The target was copper resistance protein C from Pseudomonadota, though the sequence shown may be only one domain of it. The site poses a mixed chemical problem. A strand offers a nonpolar stretch, then glycine, histidine and lysine. The loops beside it add acidic residues, another histidine, small alanines and one exposed phenylalanine. A binder must therefore cover greasy surface while answering charges of both signs. Every structure and every change in binding described here came from computation; none was measured in an experiment.

Target sequence: MKKTAISRGVLALIATGTMVFSQLALAHAHLASSVPAANAAVTPAPQHITLSFTEDVEAAFSGVDVMNAQHKAVGEKARLDGKQHDRLRVDFAQPLTQGAYQVNWHVLSVDGHKTHGSYTFTVK

The starting design was a helical minibinder of 87 residues.

Starting design: QQHEDEEEYRDISEMVGLPPEDVEELKEALRNEGSSRRYRRARRRIFRRMMQKARERGFEAEPSRLEAILEALVRALRRYIRREQQQ

Here is the predicted structure of the unmutated complex.
Amino acid sequence: MKKTAISRGVLALIATGTMVFSQLALAHAHLASSVPAANAAVTPAPQHITLSFTEDVEAAFSGVDVMNAQHKAVGEKARLDGKQHDRLRVDFAQPLTQGAYQVNWHVLSVDGHKTHGSYTFTVK
Amino acid sequence: QQHEDEEEYRDISEMVGLPPEDVEELKEALRNEGSSRRYRRARRRIFRRMMQKARERGFEAEPSRLEAILEALVRALRRYIRREQQQ
Repeated sequence: MKKTAISRGVLALIATGTMVFSQLALAHAHLASSVPAANAAVTPAPQHITLSFTEDVEAAFSGVDVMNAQHKAVGEKARLDGKQHDRLRVDFAQPLTQGAYQVNWHVLSVDGHKTHGSYTFTVK
Repeated sequence: QQHEDEEEYRDISEMVGLPPEDVEELKEALRNEGSSRRYRRARRRIFRRMMQKARERGFEAEPSRLEAILEALVRALRRYIRREQQQ
């Protein structure tokens, strides 16, 4: 019986700590994931990419630049991926050729914070 | 810090593409706390420019989301002014 009471106290502390940590962790938008993933080598060539952020971004004042191995910009202007304000999508009007691609992103979170970053993926 | 607060409001201004003179007018209106008419005019001008910039970039502007960014700009300016006055 006493072991059960200890478990309740631990659960309450974990839940409280989780909520506080979650609030502190959402101060700035950061790249949470992408498709293709950072450093992935993929086949076939994707027709679009998606970038998922840790919080909502203002797409109208954000951007994603995709560069091929010849340092030429590819891809259309980034848009929201559906109705999710934490995801950006870049469509490619022309099929991507084999090679490395650098994705440079810069976003304005709804909290008014600017963040930026980059990653690569490869088309085999 | 005042340097970090200055970077924050300038970053918002640059990312949105606000004319620097409009941001300076909002800052001056905030510095002169007794002129609520000047503040409301300066704030409204920036909001209209934010809506215009969003539309120029091909987005259907959502007023409530742009209002949140405008509030972030005002907060950063207020922090900057407070720290400036403490020197």

In its modelled complex, binder helix 1 lay along the target strand, with D11 paired to target K114 and M15 covering H106, V107, L108 and K114. Binder R57 and F59 met the alanine loop at target A59 and A60. On helix 4, binder R65 formed salt bridges with target D56 and E58 and a hydrogen bond to H85, while I69 lay against E58 and L108.

## F59G + A72P

This mutant changed F59, in the loop before helix 4, to glycine and A72, on helix 4, to proline. It ranked far lower than the starting design, which remained the best design so far. F59 had rested on target A59 and A60, whereas A72 only grazed D111 and G112. The model did not place the mutant reliably, so its new contacts cannot be read. Losing the aromatic side chain probably hurt, but proline can also disrupt a helix, and the two effects were not separated.

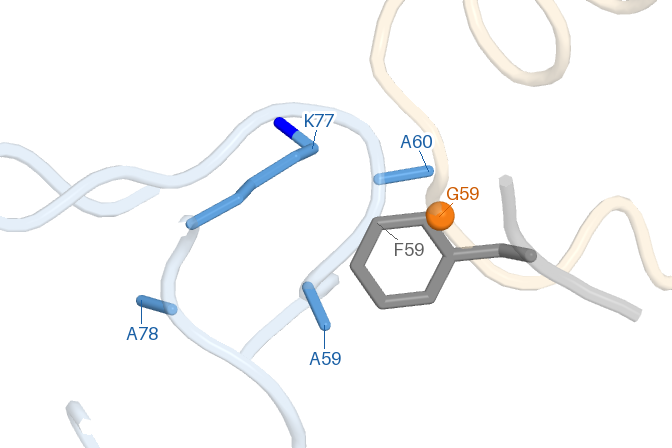
Close-up of F59G near target A59, A60, K77 and A78, with the old side chain in gray, the new one in orange and the target's residues in blue. Dashes in these pictures mark polar contacts in a single prediction; the text goes by what most predictions agree on, which may be fewer bonds.

## D11N + A54R + E62D + I69L

Here D11 on helix 1, A54 on helix 3, E62 in the loop and I69 on helix 4 were all replaced. The mutant was predicted to impair binding severely and was not carried forward. D11 had held a salt bridge with target K114, and I69 had covered E58 and L108; A54 and E62 made only marginal contact. No dependable pose emerged. Asparagine lacks the charge that had answered K114, a plausible part of the loss, although any of the four mutations could have contributed.

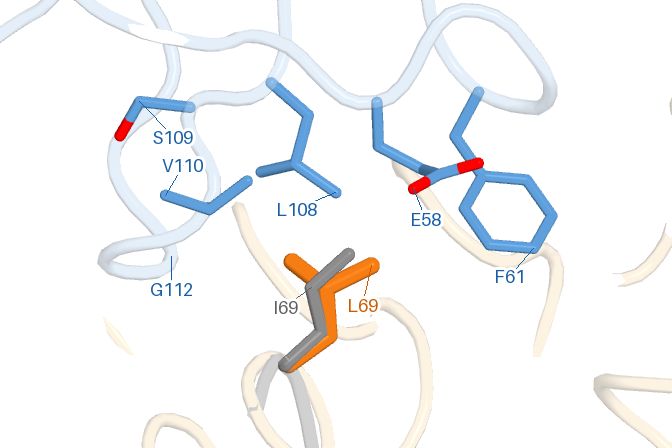
Close-up of I69L, laid onto the earlier design's pose, near target E58, F61, L108, S109, V110 and G112.

## E8R + V16Y

The next mutant placed arginine at position 8 and tyrosine at position 16, both on helix 1. It ranked far lower, and the starting design still stood. E8 had touched target H113, and V16 had touched F61. The mutant's pose was too uncertain to show what replaced those contacts. Arginine brought positive charge towards a stretch already holding K114, which may have been unfavorable, but the bulkier Y16 could equally have been at fault.

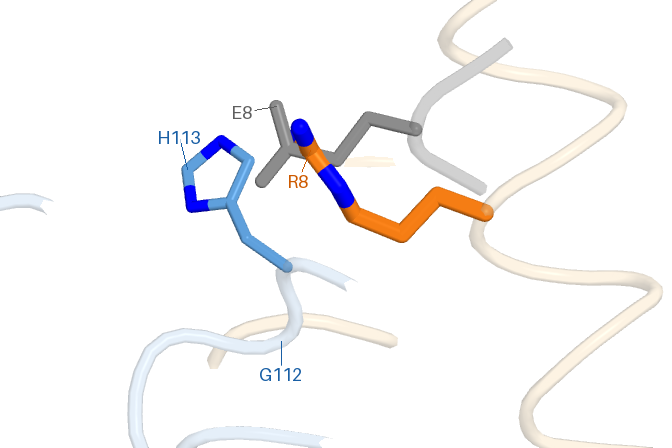
Close-up of E8R near target G112 and H113.

## E8Q

A single mutation turned E8 on helix 1 into glutamine. The mutant was predicted to improve binding, ranked higher than the starting design, and became the best design so far. E8 had only lain against target H113. Q8 kept that contact, added G112, and formed side-chain hydrogen bonds to the backbone of D111 and G112. The salt bridge between binder D11 and target K114 disappeared, yet the ranking rose. A neutral, polar side chain that can hydrogen-bond to exposed backbone probably suited this spot better than a negative one.

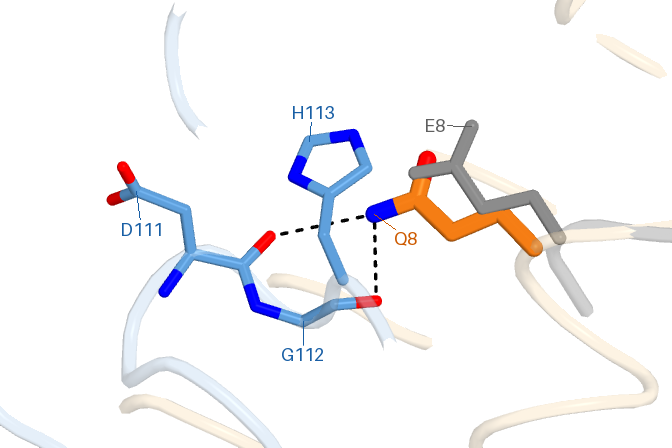
Close-up of E8Q near target D111, G112 and H113.

## S64D + A68R

Both mutations lay on helix 4: S64 became aspartate and A68 became arginine. Binding was predicted to improve again, and this mutant was carried forward. The contacts explain little of the gain. Position 64 met no target residue before or after, position 68 stayed at the fringe of target V110, and Q8 lost its contact with H113. The positive charge of R68 may have been favorable near the target's acidic D111, but the separate effects remain unknown.

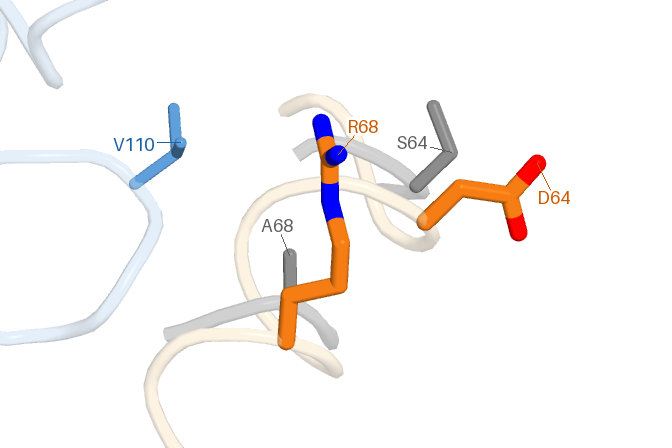
Close-up of A68R and S64D near target V110.

## D11S + I12A + R57I + F59L

This mutant altered two neighbors on helix 1, D11 and I12, together with R57 on helix 3 and F59 in the loop. It ranked far lower, so the previous mutant was retained. D11 had touched target K114 and I12 had covered G112. The side chain of R57 had bonded to the backbone of A60, while its own backbone bonded to K77. F59 had rested on A59, A60 and R79. The new pose could not be trusted. Isoleucine cannot replace arginine's side-chain hydrogen bond, a likely cost among several that cannot be ranked.

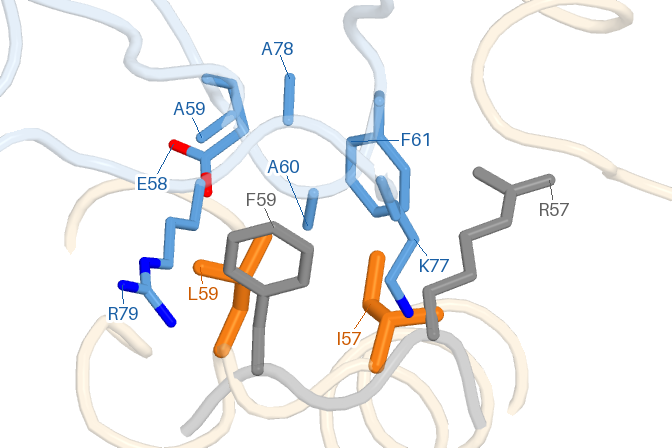
Close-up of R57I and F59L, laid onto the earlier design's pose, near target E58, A59, A60, F61, K77, A78 and R79.

## E62M + R68Q

Methionine replaced E62 in the loop, and glutamine replaced R68 on helix 4. The prediction was of much weaker binding, and the mutant was set aside. M62 in fact covered target H85 more fully than E62 had, and Q68 kept the same slight contact with V110. Q8 regained H113, and binder E14 formed a salt bridge with K114. Against this, F59 lost R79 and L66 lost E58. These modest exchanges do not account for so large a drop. Each mutation did remove a charge, which may have mattered.

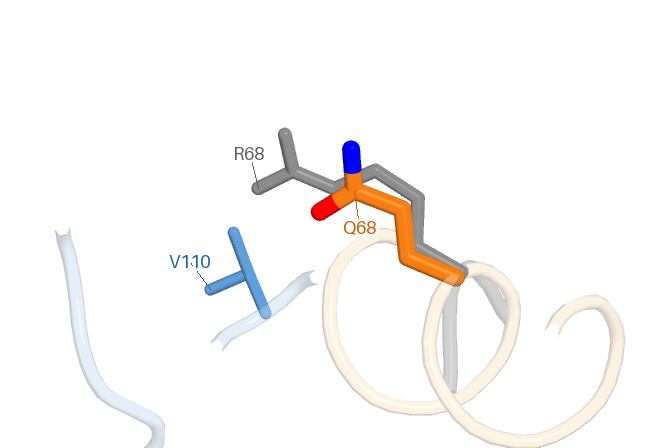
Close-up of R68Q near target V110, with the old binder laid onto the new pose.

## M15F + R65P

Phenylalanine was placed at M15 on helix 1 and proline at R65 on helix 4. The mutant ranked far lower and was not kept. M15 had spanned target H106, V107, L108 and K114; F15 reached only L108 and K114. P65 still touched H85 but lost the salt bridges to D56 and E58 and the hydrogen bond to H85. A regained salt bridge from D11 to K114 did not compensate. Proline offers neither charge nor a large surface here, so its share of the loss was probably substantial, though unproven.

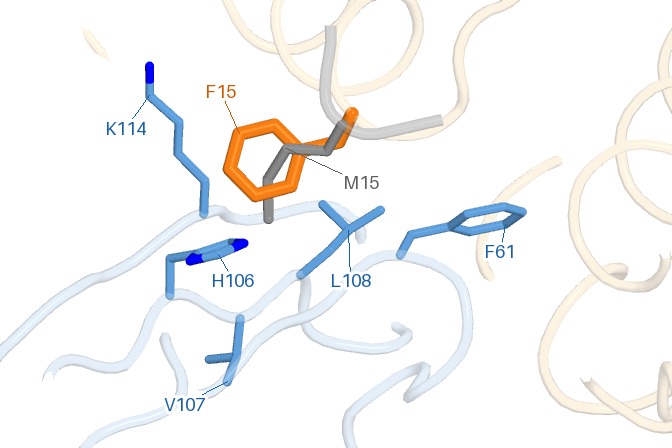
Close-up of M15F near target F61, H106, V107, L108 and K114.

## I12T + R65Y

In this mutant, I12 on helix 1 became threonine and R65 on helix 4 became tyrosine. It ranked about level with the best design so far, which was therefore retained. T12 exchanged nonpolar contact with target G112 for a hydrogen bond to that residue's backbone. Y65 gave up the salt bridges to D56 and E58 and the hydrogen bond to H85, but lay against D56, H85 and V110. The broad aromatic surface may have offset the lost charge, with the caveat that T12 changed alongside it.

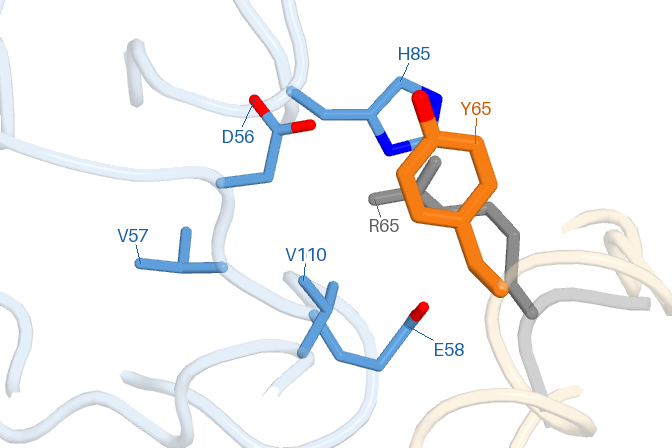
Close-up of R65Y near target D56, V57, E58, H85 and V110.

## R78E

One mutation reversed the charge of R78, towards the end of helix 4. The ranking was essentially unchanged, and the mutant was not adopted. Neither R78 nor E78 met the target. Being tested alone, this mutation suggests that even a charge reversal matters little at a position so removed from the interface.

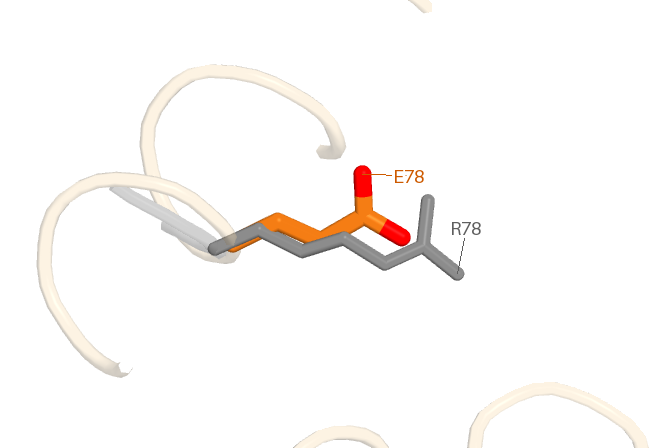
Close-up of R78E, with no target residue close enough to be drawn.

## I12Q + E14S + A54V + E62A

Four positions changed here: I12 and E14 on helix 1, A54 on helix 3 and E62 in the loop. Predicted binding fell sharply, leaving the best design so far in place. Q12 still touched target G112, and V54 even added A60 to its existing contact with F61. S14 and A62 lost their slight contacts with K114 and H85. The larger change came at unmutated Q8, whose hydrogen bonds to D111 and G112 vanished. Losing those polar contacts probably contributed, but which mutation displaced Q8 is unclear.

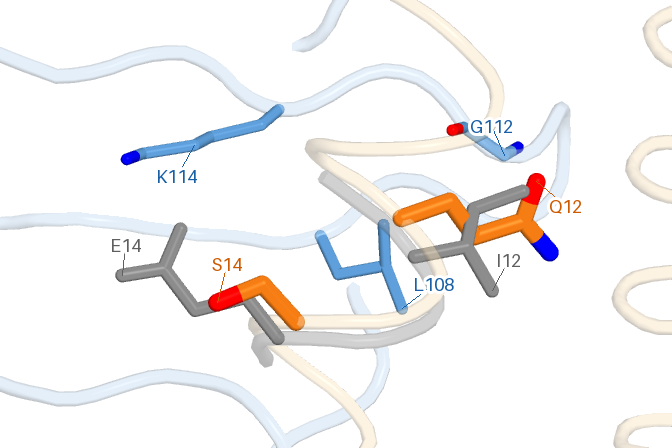
Close-up of I12Q and E14S near target L108, G112 and K114.

## E7Q + V16A + L30V + L73M

This mutant combined E7Q and V16A on helix 1 with L30V on helix 2 and L73M on helix 4. It ranked higher and became the best design so far. Only position 16 met the target, and A16 still touched F61 as V16 had. Around it, binder M15 and M50 both reached F61, and I12 reached L108, while Q8 lost its hydrogen bond to D111. The smaller alanine may have left room for the methionines, but the other three mutations could also have helped.

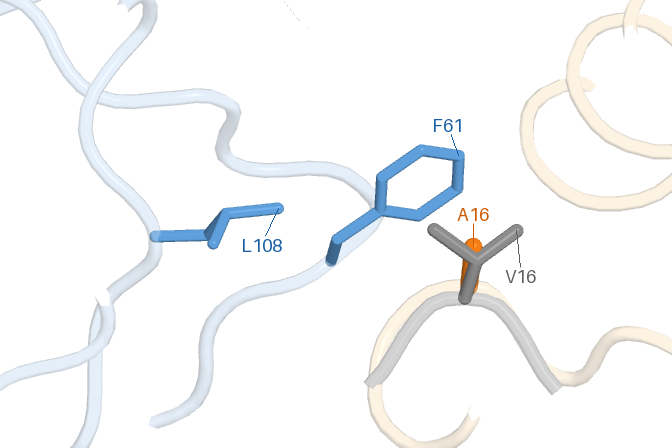
Close-up of V16A near target F61 and L108.

## F59Q + R68A

Glutamine took the place of F59 in the loop, and alanine that of R68 on helix 4. The mutant was predicted to impair binding, plainly though not drastically, and was dropped. In the best design so far, R68 lay against target V110 and formed a salt bridge with D111; A68 met neither. Q59 kept A59 and A60 but lost R79. Q8 regained its hydrogen bond to D111, evidently not enough. The missing positive charge opposite D111 is a reasonable partial explanation.

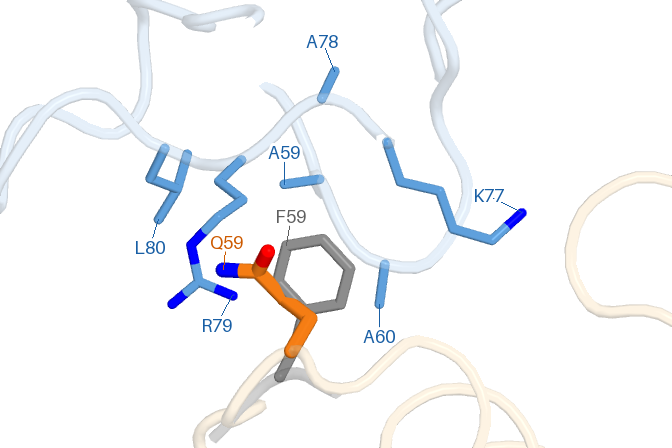
Close-up of F59Q near target A59, A60, K77, A78, R79 and L80.

## Q8Y + I69H

Tyrosine was introduced at Q8 on helix 1 and histidine at I69 on helix 4. Ranking far lower, the mutant left the best design so far unchanged. Q8 had bonded to the backbone of target G112, and I69 had covered E58, L108 and V110. The model reached no firm placement for either new side chain. Histidine is more polar than isoleucine and probably suited L108 and V110 less well, but the effect of Y8 cannot be separated.

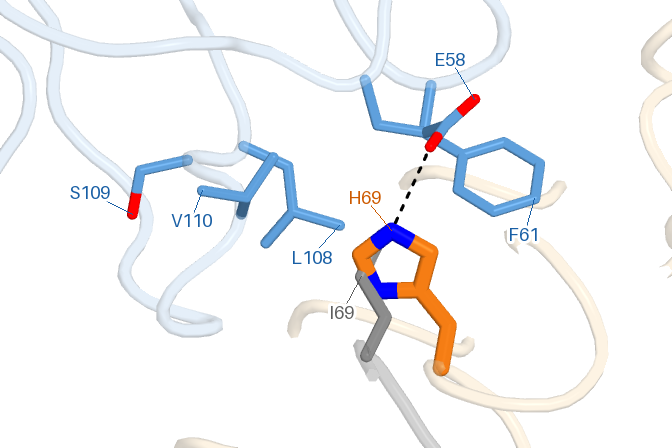
Close-up of I69H near target E58, F61, L108, S109 and V110.

## M50E + R65N

Here glutamate replaced M50 on helix 3, and asparagine replaced R65 on helix 4. Binding was predicted to be far weaker, and the mutant was rejected. M50 had covered target F61; R65 had paired with D56 and bonded to H85. The resulting pose was unreliable. A charged group suits an aromatic, nonpolar neighbor poorly, and asparagine has neither arginine's charge nor its reach, so both changes were plausible causes.

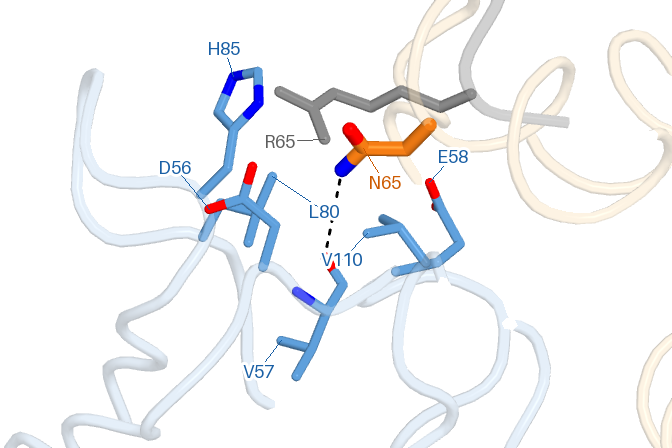
Close-up of R65N near target D56, V57, E58, L80, H85 and V110.

## D11Q + I12V + M15I + A54M

Three helix 1 residues, D11, I12 and M15, were changed together with A54 on helix 3. The mutant ranked far lower and was not carried forward. Q11 still touched target K114, but V12 lost L108, and I15 lost H106 and V107. M54 gained firmer contact with E58, A60 and F61. Elsewhere, Q8 shifted its hydrogen bond from G112 to D111, and E62 lost its bond to H85. The smaller side chains at 12 and 15 probably covered the strand less completely.

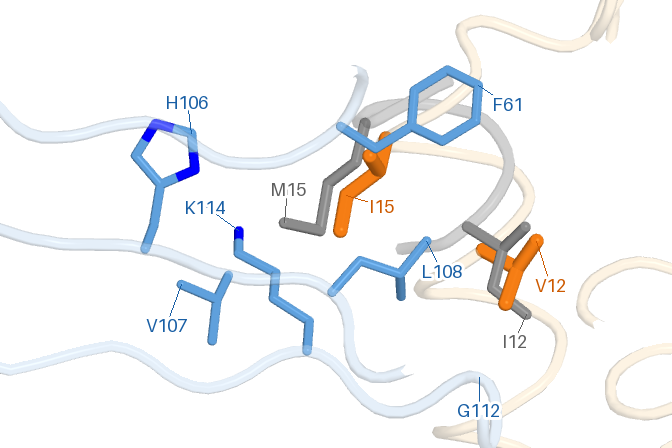
Close-up of M15I and I12V near target F61, H106, V107, L108, G112 and K114.

## Q8N + D11F + F59Y + R68A

This mutant joined Q8N and D11F on helix 1 with F59Y in the loop and R68A on helix 4. It, too, was predicted to bind far less well, and the best design so far was kept. The mutations touched the hydrogen bond to target G112, the contact with K114, the patch at A59, A60 and R79, and the salt bridge to D111. No settled pose was obtained. Replacing D11 and R68 removed two charges that complemented the target, a likely but unisolated cost.

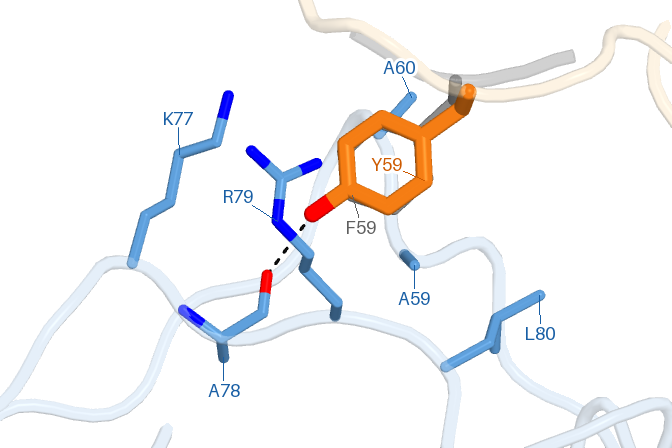
Close-up of F59Y near target A59, A60, K77, A78, R79 and L80.

## The final design

The overall best was the E7Q + V16A + L30V + L73M mutant, which also carried E8Q, S64D and A68R. It ranked far higher than the starting design, and its interface was modelled with confidence.

Final design: QQHEDEQQYRDISEMAGLPPEDVEELKEAVRNEGSSRRYRRARRRIFRRMMQKARERGFEAEPDRLERILEAMVRALRRYIRREQQQ

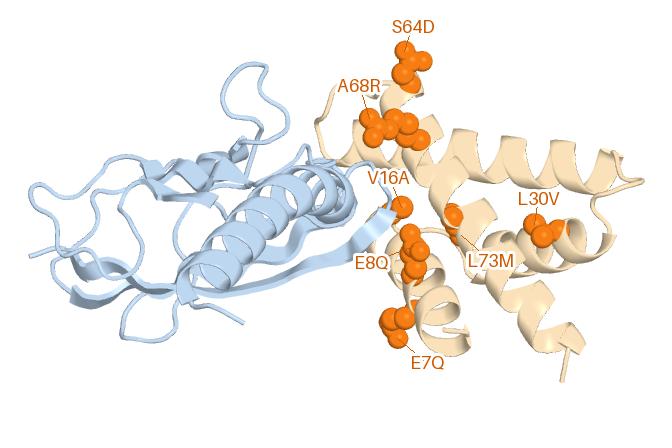
The whole final complex, with the target in pale blue, the binder in pale orange and the side chains that differ from the start as orange spheres.

## What this target wants from a binder

The predictions favored a helix 1 that meets the target strand with a neutral hydrogen-bonding side chain at position 8. Glutamine there was the one interface mutation shown to help by itself; arginine, tyrosine and asparagine appeared only in mutants that fell. Next to it, D11 is best left acidic near target K114, since every replacement came in a losing combination. Position 12 favors isoleucine, with threonine possibly tolerated, and position 15 favors the long, flexible methionine. A small residue at 16 seems compatible with M15 and M50 gathering around target F61.

At the loops, the predictions favor phenylalanine at 59 against target A59 and A60, and arginine at 57 for its hydrogen bond to A60. On helix 4, arginine at 65 answers D56 and H85, though tyrosine may serve; arginine at 68 suits D111, and isoleucine at 69 covers L108 and V110. What to avoid is proline or a short neutral residue at 65, a negative charge facing F61, and the loss of complementary charge near K114 or D111. Most of these cautions rest on combined mutations, so they are working preferences, not settled rules.